Mutations in a minibinder directed at a DUF7282 domain-containing protein

The target is a DUF7282 domain-containing protein with the sequence: MMTKFMASAFVSATLLAGASLAQADMHPQVWADDQSTANGTVSAEKVMANSNGWLVVHRTDDSMKPGPVVGHAPLKKGKNMDVTALLTEDVSSGDQLMLMVHSEEGGMETGVFEYTLGASEDGPIKMDGNLVMTTITAQ

The starting minibinder has the sequence: MKKIYFRVNQDTLEPEVISADSEFDDELIEFYKNFVKNLIKEAKEEGLKIKEVVIKSDGSILIELEQ

The predicted pose of the binder on its target:
């Protein structure tokens, strides 16, 4: 009885676990709050990604258009916690940043830095026609 | 927590995978290795030496610098 039950429970548990993981991977999103950038970094507390890729930090303004890239951090497929990007320039209190999910689409090698150099030319990830991002104001 | 350990060879400035827990597949290890290669180049331009990089299974990253 124990062996039969464990085998059945194992199969059912595997299916349920697979379903949960698949649902988590279907909803890419960025969670980040307004924060100080005085230490030269900016962090997203959580990022969900459908593929290996990048959290890319753009300057922005009230137009909500992504501007120049000022940082990036790697994302693995799935859940990413405490994703921290080093800023390539000073970001003053009141400046607006857009933290956006980009893919490795069109890259030559997985994890290659040159992908961020072309960020203005490469398409970010879109979900239902919308960029996957959040905007923060530097404190 | 599950991890990838990279150690930087200070003579070549190349990351070496010291260990990687089994949940990290080859594609993901390659992805992070190439990221770490670039991180070492950027650190060198800033006069910083990276000793070790640890990638955690939750996606967080620890960087240990040399003095």
């Amino acid at each position: 009885m124990m062996t039969k039950f464990m085998a059945s429970a194992f199969v059912s548990a595997t299916l349920l676990a697979g379903a949960s993981l698949a649902q988590a991977d279907m909803h890419p999103q960025v969670w980040a709050d307004d924060q100080s950038t005085a230490n030269g970094t900016v962090s997203a507390e959580k990022v969900m990604a459908n593929s290996n890729g990048w959290l890319v930090v753009h300057r922005t303004d009230d137009s909500m258009k992504p501007g120049p890239v000022v940082g990036h951090a790697p994302l693995k497929k799935g859940k990413n916690m405490d994703v921290t990007a080093l800023l390539t320039e000073d970001v003053s209190s009141g400046d607006q940043l857009m933290l956006m999910v980009h893919s490795e689409e069109g890259g030559m090698e997985t994890g290659v830095f040159e992908y961020t150099l072309g960020a203005s030319e490469d398409g970010p990830i879109k979900m239902d026609g919308n960029l996957v991002m959040t905007t923060i104001t530097a404190q | 927590m599950k991890k990838i350990y990279f150690r930087v060879n200070q003579d070549t400035l190349e990351p070496e995978v010291i260990s990687a827990d089994s949940e990290f597949d080859d594609e993901l290890i390659e992805f992070y290795k190439n990221f770490v290669k670039n991180l070492i180049k950027e650190a060198k331009e800033e006069g910083l030496k990276i000793k070790e990089v640890v990638i955690k299974s939750d996606g967080s990253i620890l960087i240990e610098l040399e003095q």

All structures and binding outcomes described here are computational predictions, not measurements.

Mutating the binder's glutamate 42 to isoleucine and serine 57 to glutamate is predicted to disfavor binding. Helix residue Glu42 grazes the target's His72, whereas isoleucine finds no lasting partner. Loop position 57 keeps its backbone hydrogen bond to target Lys76, but the binder settles differently. The starting design remains the running best.

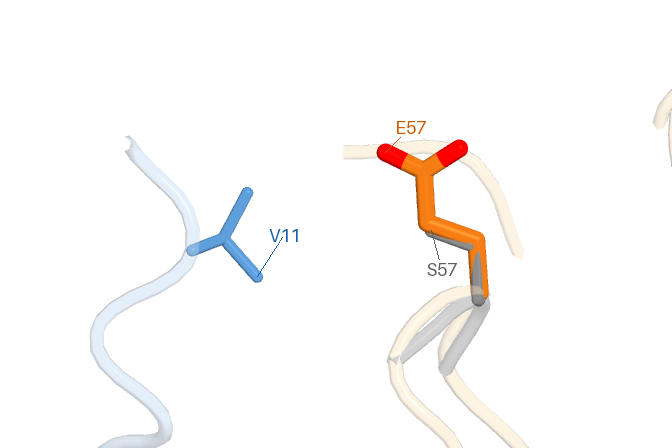
Serine 57 to glutamate near target Val11, with the earlier binder superposed on the new pose, the old side chain gray, the new one orange and target residues blue. Only one of the repeated predictions is pictured each time, with dashes for its possible hydrogen bonds; the text counts only contacts that most of the models share.

Changing glutamate 27 to asparagine, glycine 59 to tyrosine and isoleucine 61 to methionine yields a binder expected to grip the target far less firmly. No reliable binding arrangement emerges. Originally, Glu27 brushes target Asn52, while in the binder's fourth strand Gly59 skims target Lys76, Asn80 and Met81, and Ile61 rests against target Pro74. A tyrosine may not fit where glycine sat, although any of the mutations could be responsible.

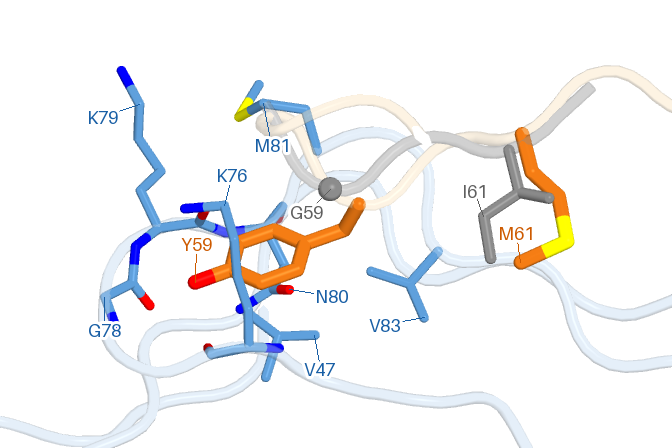
Glycine 59 to tyrosine and isoleucine 61 to methionine, superposed on the earlier pose near target Lys76, Asn80 and Met81.

Upon mutation of asparagine 38 to threonine, the modelled complex forms less readily. Neither side chain at this helix position engages the target consistently. The binder changes its seating, but the contacts do not explain the loss.

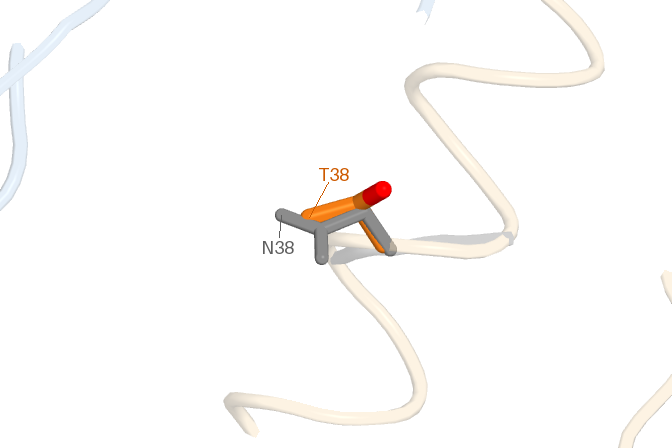
Asparagine 38 to threonine, with the earlier binder superposed on the new pose and no target residue close enough to show.

Mutating glutamate 30 to leucine, glutamate 42 to isoleucine and serine 60 to tryptophan may render the binder far less potent, according to the prediction. Leu30 preserves the helix's contact with target Thr110, and Ile42 again gives up the light touch on target His72. In the fourth strand, Trp60 leans on target Asp82 where serine grazed Met81, while binder Tyr32 parts from target Lys76. The bulky indole may crowd the strand, though its effect is not isolated.

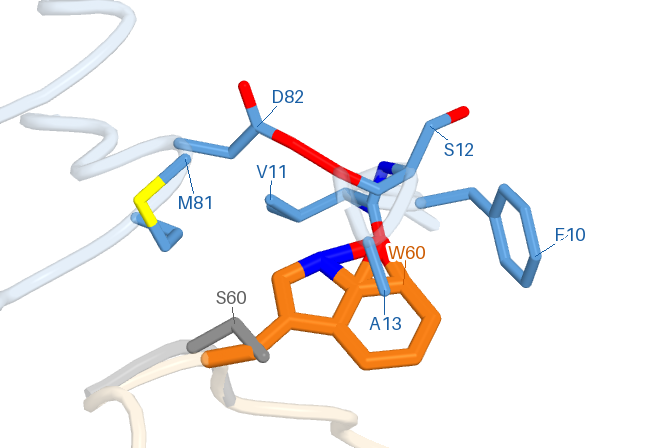
Serine 60 to tryptophan near target Met81 and Asp82, with the earlier binder superposed on the new pose.

Predicted binding after mutation of leucine 28 to proline, phenylalanine 31 to tyrosine and phenylalanine 35 to leucine is far worse than that of the running best. The variant cannot be placed on the target with confidence. All three positions lie in the helix, where Leu28 meets target Lys76, both phenylalanines lie against target Trp54 and Pro74, and Phe31 also reaches Asn52, Gly53, Leu75, Glu104 and Gly111. Proline could distort the helix just as both of these aromatic contacts are altered.

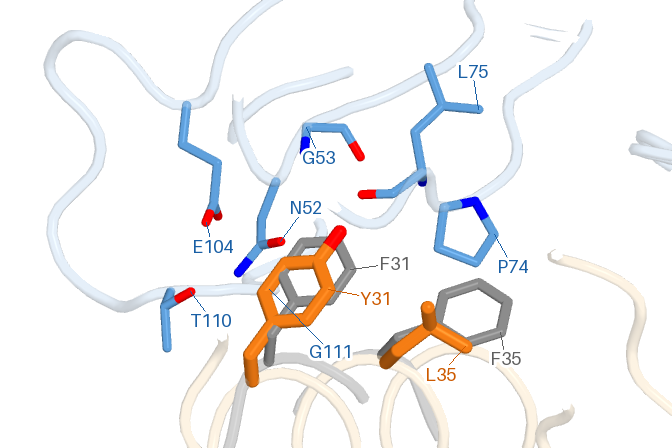
Phenylalanine 31 to tyrosine and phenylalanine 35 to leucine, superposed on the earlier pose near target Asn52, Pro74 and Gly111.

Against the target, the variant combining phenylalanine 35 to tryptophan with asparagine 38 to threonine is predicted to perform better. Trp35 retains the contacts with target Trp54 and Pro74 and the backbone hydrogen bond with Gly111, while Thr38 stays out of the interface. Since threonine alone was unfavorable, the larger ring is the likelier source of the gain, perhaps by covering this nonpolar surface more fully. Both mutations enter the running best.

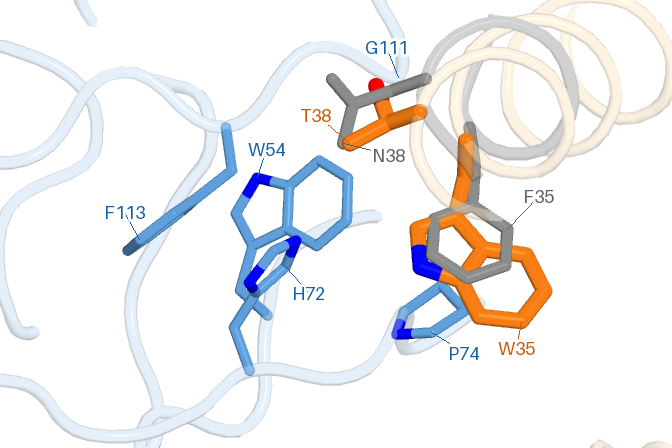
Phenylalanine 35 to tryptophan and asparagine 38 to threonine, with target Trp54, His72, Pro74 and Gly111.

Mutating glutamate 46 to lysine in the binder's helix favors binding in the model. The glutamate has no regular partner, whereas lysine hydrogen bonds to the backbone of target Leu87. Its amine can donate to a carbonyl, as a carboxylate cannot, which plausibly secures this end of the helix. Binder Glu42 also comes to rest on target Thr88, although Leu28 loosens from target Lys76. Lys46 is carried forward.

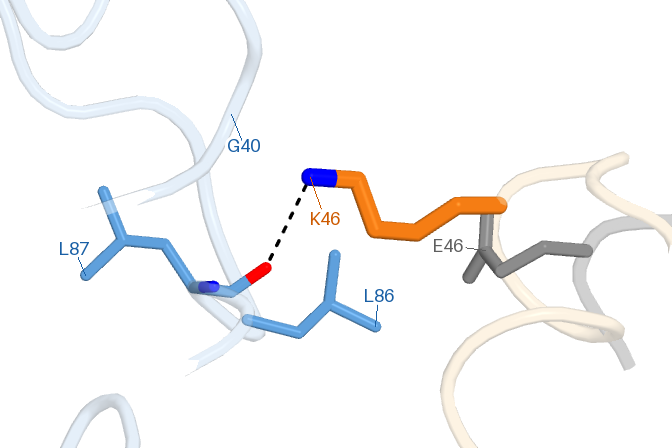
Glutamate 46 to lysine, with target Gly40, Leu86 and Leu87.

Changing leucine 39 to phenylalanine, lysine 46 to arginine and aspartate 58 to glutamine yields a binder expected to grip less firmly than the running best. Each replacement preserves its predecessor's contacts: Phe39 with target Leu86, Arg46 with the target's Leu87 backbone, and loop residue Gln58 with target Met81. However, binder Glu42 leaves target Thr88. The larger side chains may disturb the fit of the helix, but none can be singled out.

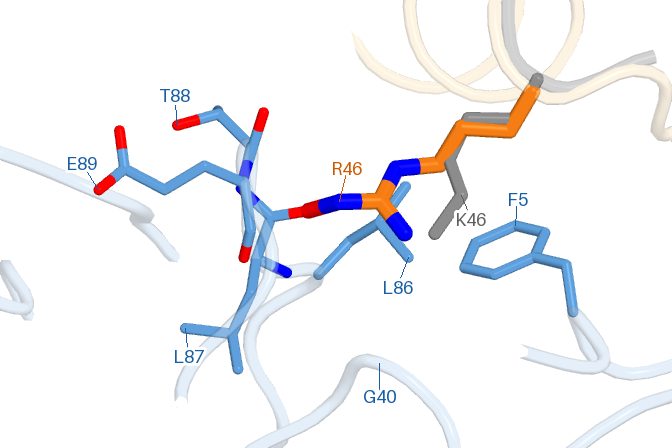
Lysine 46 to arginine near target Leu86, Leu87 and Thr88, with the earlier binder superposed on the new pose.

Upon mutation of glutamate 30 to serine and serine 60 to leucine, the complex is predicted to form less readily. Ser30 removes a negative charge near target Glu109, but retains only a faint contact with Thr110. In the running best, Ser60 shares a backbone hydrogen bond with target Met81 and lies against Asp82, whereas leucine merely skims both. The binder shifts, and its Leu39, Glu42 and Lys46 lose the target's Leu86 to Thr88 stretch, which probably outweighs any relief of repulsion.

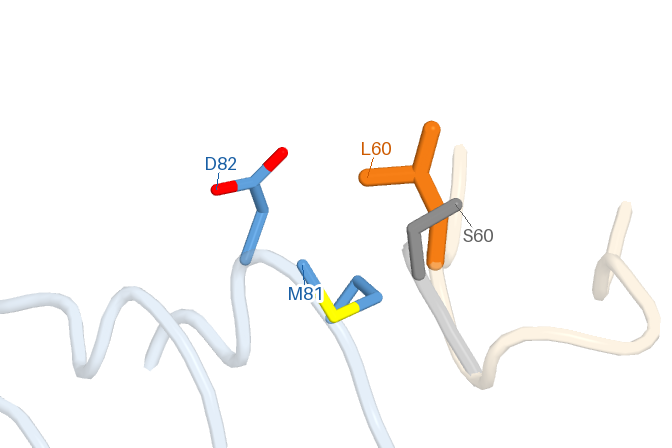
Serine 60 to leucine, with target Met81 and Asp82.

Mutating phenylalanine 31 to asparagine is predicted to leave the binder far less potent. Asparagine touches target Thr110 and Gly111 and hydrogen bonds to the latter's backbone, but abandons Asn52, Gly53, Trp54, Pro74 and Glu104. This single mutation suggests that a small polar group cannot replace the broad surface of the ring, even with a new hydrogen bond.

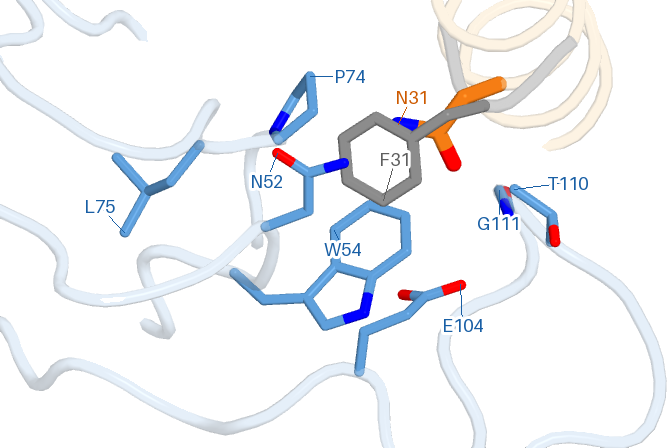
Phenylalanine 31 to asparagine, with target Asn52, Trp54, Pro74, Thr110 and Gly111.

Computed binding after mutation of serine 60 to isoleucine is worse than that of the running best. Isoleucine lies against target Met81, but the backbone hydrogen bond to that residue and the contact with Asp82 disappear, as does the contact of binder Glu42 with target Thr88. Together with the tryptophan and leucine variants, this suggests that bulky nonpolar groups here hinder close pairing of the two backbones.

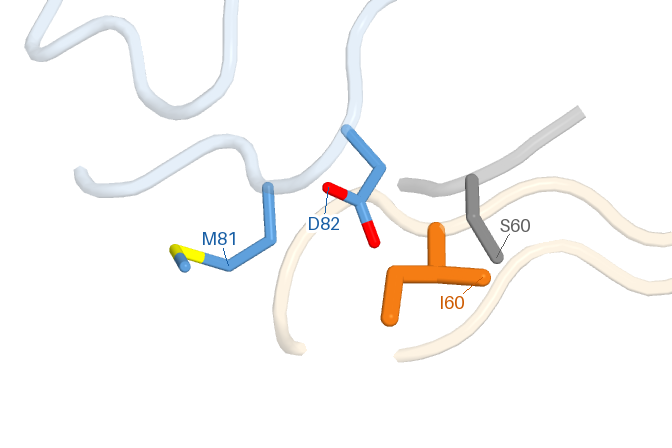
Serine 60 to isoleucine, with target Met81 and Asp82.

The variant with phenylalanine 31 to tyrosine and aspartate 58 to glutamate performs far worse against the target in the model. Tyr31 keeps most of the ring's contacts and adds a hydrogen bond to the backbone of target Gly53, while Glu58 holds target Met81 as aspartate did. These contacts do not account for so large a loss. Burying a hydroxyl may be costly, but the longer acidic side chain could also contribute.

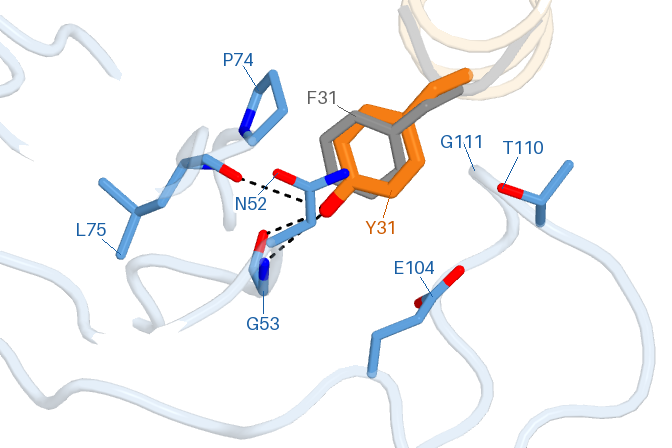
Phenylalanine 31 to tyrosine, with target Asn52, Gly53, Pro74 and Glu104.

Mutating leucine 28 to tyrosine and phenylalanine 31 to methionine is expected to disfavor binding. Position 28 is by now peripheral, with leucine brushing target Asn52 and Lys76 and tyrosine only the latter. Of the phenylalanine's partners on the target, Met31 keeps just Gly111. A flexible chain, though nonpolar, seems a poor substitute for the flat ring against target Trp54 and Pro74.

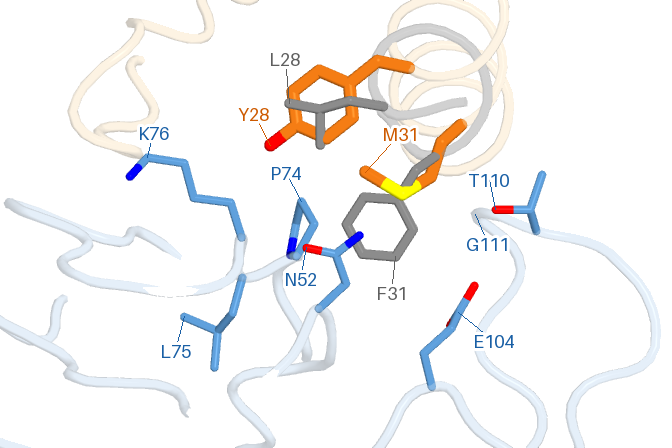
Leucine 28 to tyrosine and phenylalanine 31 to methionine, with target Asn52, Pro74, Lys76 and Gly111.

Changing valine 17 to isoleucine, serine 57 to glutamate and leucine 65 to phenylalanine yields a binder predicted to grip the target more firmly. Position 17, in the second strand, stays clear of the target, and Glu57 grazes target Lys76 as serine did. In the fourth strand, Phe65 reaches target Leu86, which leucine did not reliably do. This added hydrophobic contact is a plausible cause, although it is not tested alone. All three mutations pass into the running best.

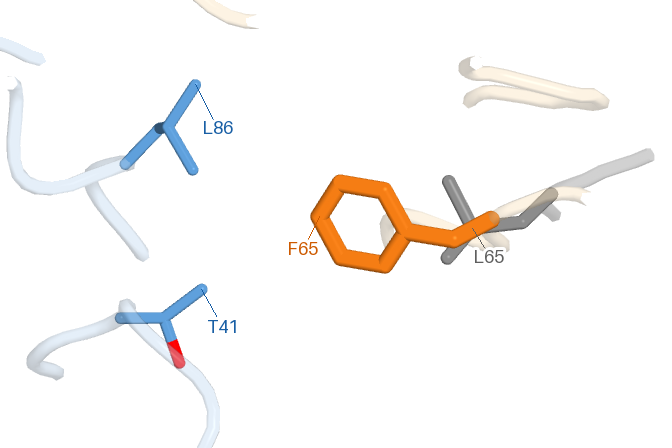
Leucine 65 to phenylalanine, with target Thr41 and Leu86.

Upon mutation of glutamate 30 to methionine and leucine 48 to isoleucine, the modelled complex forms about as readily. Met30 has a lighter contact with target Thr110, loop position 48 loses its marginal touch on target Leu86, and binder Ile61 gains contact with target Thr84. These small changes may offset one another, and neither mutation is retained.

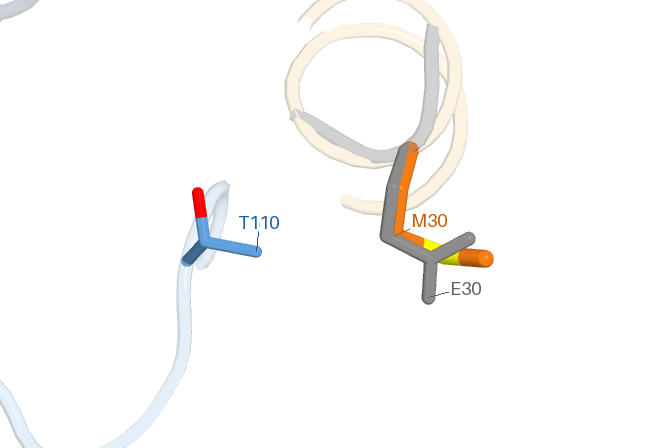
Glutamate 30 to methionine, with target Thr110.

Mutating tryptophan 35 to tyrosine is predicted to make the binder far less potent. Tyrosine still meets target Trp54, His72, Ala73 and Pro74 and keeps the backbone bond with Gly111, but lacks tryptophan's hydrogen bond to the His72 backbone. Binder Ile61 also loses its backbone bond with target Asp82, although Phe31 gains contact with target Leu75. The indole thus appears valuable for combining a broad ring with a well-placed hydrogen bond donor.

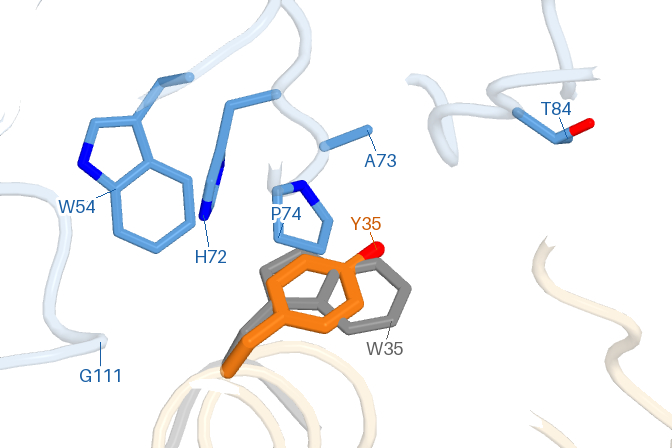
Tryptophan 35 to tyrosine, with target Trp54, His72, Ala73 and Pro74.

Predicted binding after mutation of phenylalanine 31 to methionine and tryptophan 35 to tyrosine is worse than that of the running best. Met31 touches target Asn52, Thr110 and Gly111 but misses Trp54 and Pro74, and Tyr35 again lacks the hydrogen bond to target His72. The contacts do not explain why this loss is milder than with the tyrosine alone.

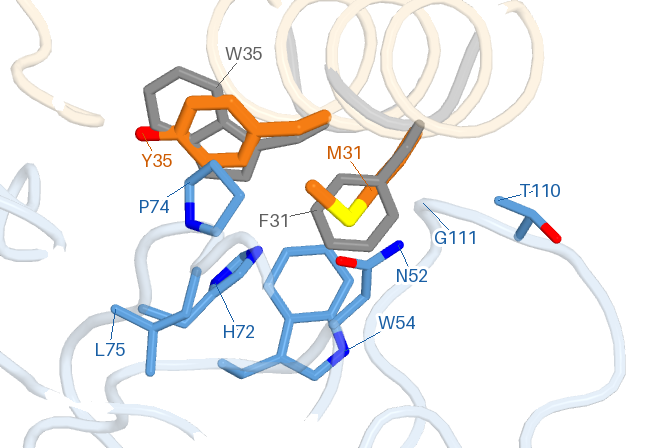
Phenylalanine 31 to methionine and tryptophan 35 to tyrosine, with target Trp54, His72, Pro74 and Gly111.

The best design overall carries Ile17, Trp35, Thr38, Lys46, Glu57 and Phe65. It has a confidently modelled interface and is predicted to bind far better than the starting design.

Its sequence is: MKKIYFRVNQDTLEPEIISADSEFDDELIEFYKNWVKTLIKEAKEKGLKIKEVVIKEDGSILIEFEQ

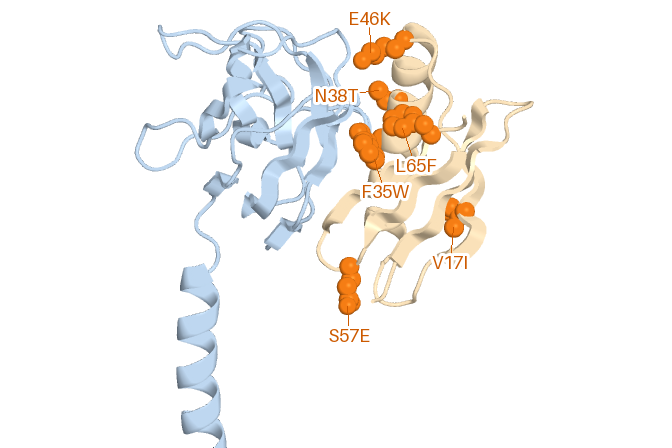
The final complex, with the target pale blue, the binder pale orange and side chains that differ from the start as orange spheres.

The predictions favor a binder whose helix presents two aromatic side chains to the target's Trp54 and Pro74: phenylalanine at position 31, and tryptophan at 35, which also bonds to the target's His72 backbone. Beside them, binder Tyr32 meets target Pro74, and Asn34 bonds to the backbone of target Thr110. Toward the helix end, the predictions favor lysine at 46 as a donor to the target's Leu87 backbone, with Glu42 against target Thr88. Target Leu86 appears to suit hydrophobic partners, here Leu39 and Phe65. Binder Asp58, Ser60 and Ile61 form backbone hydrogen bonds along the target's Met81 to Thr84 segment, where a small serine at 60 is preferred.

The substitutions to avoid, on these predictions, are asparagine or methionine at binder position 31, tyrosine at 35 and bulky nonpolar residues at 60. Tyrosine at 31 or 59 and proline at 28 are also suspect, though each appears only alongside other mutations. Replacing Glu30 brings no predicted gain in any combination tried, despite the nearby negative charge of target Glu109.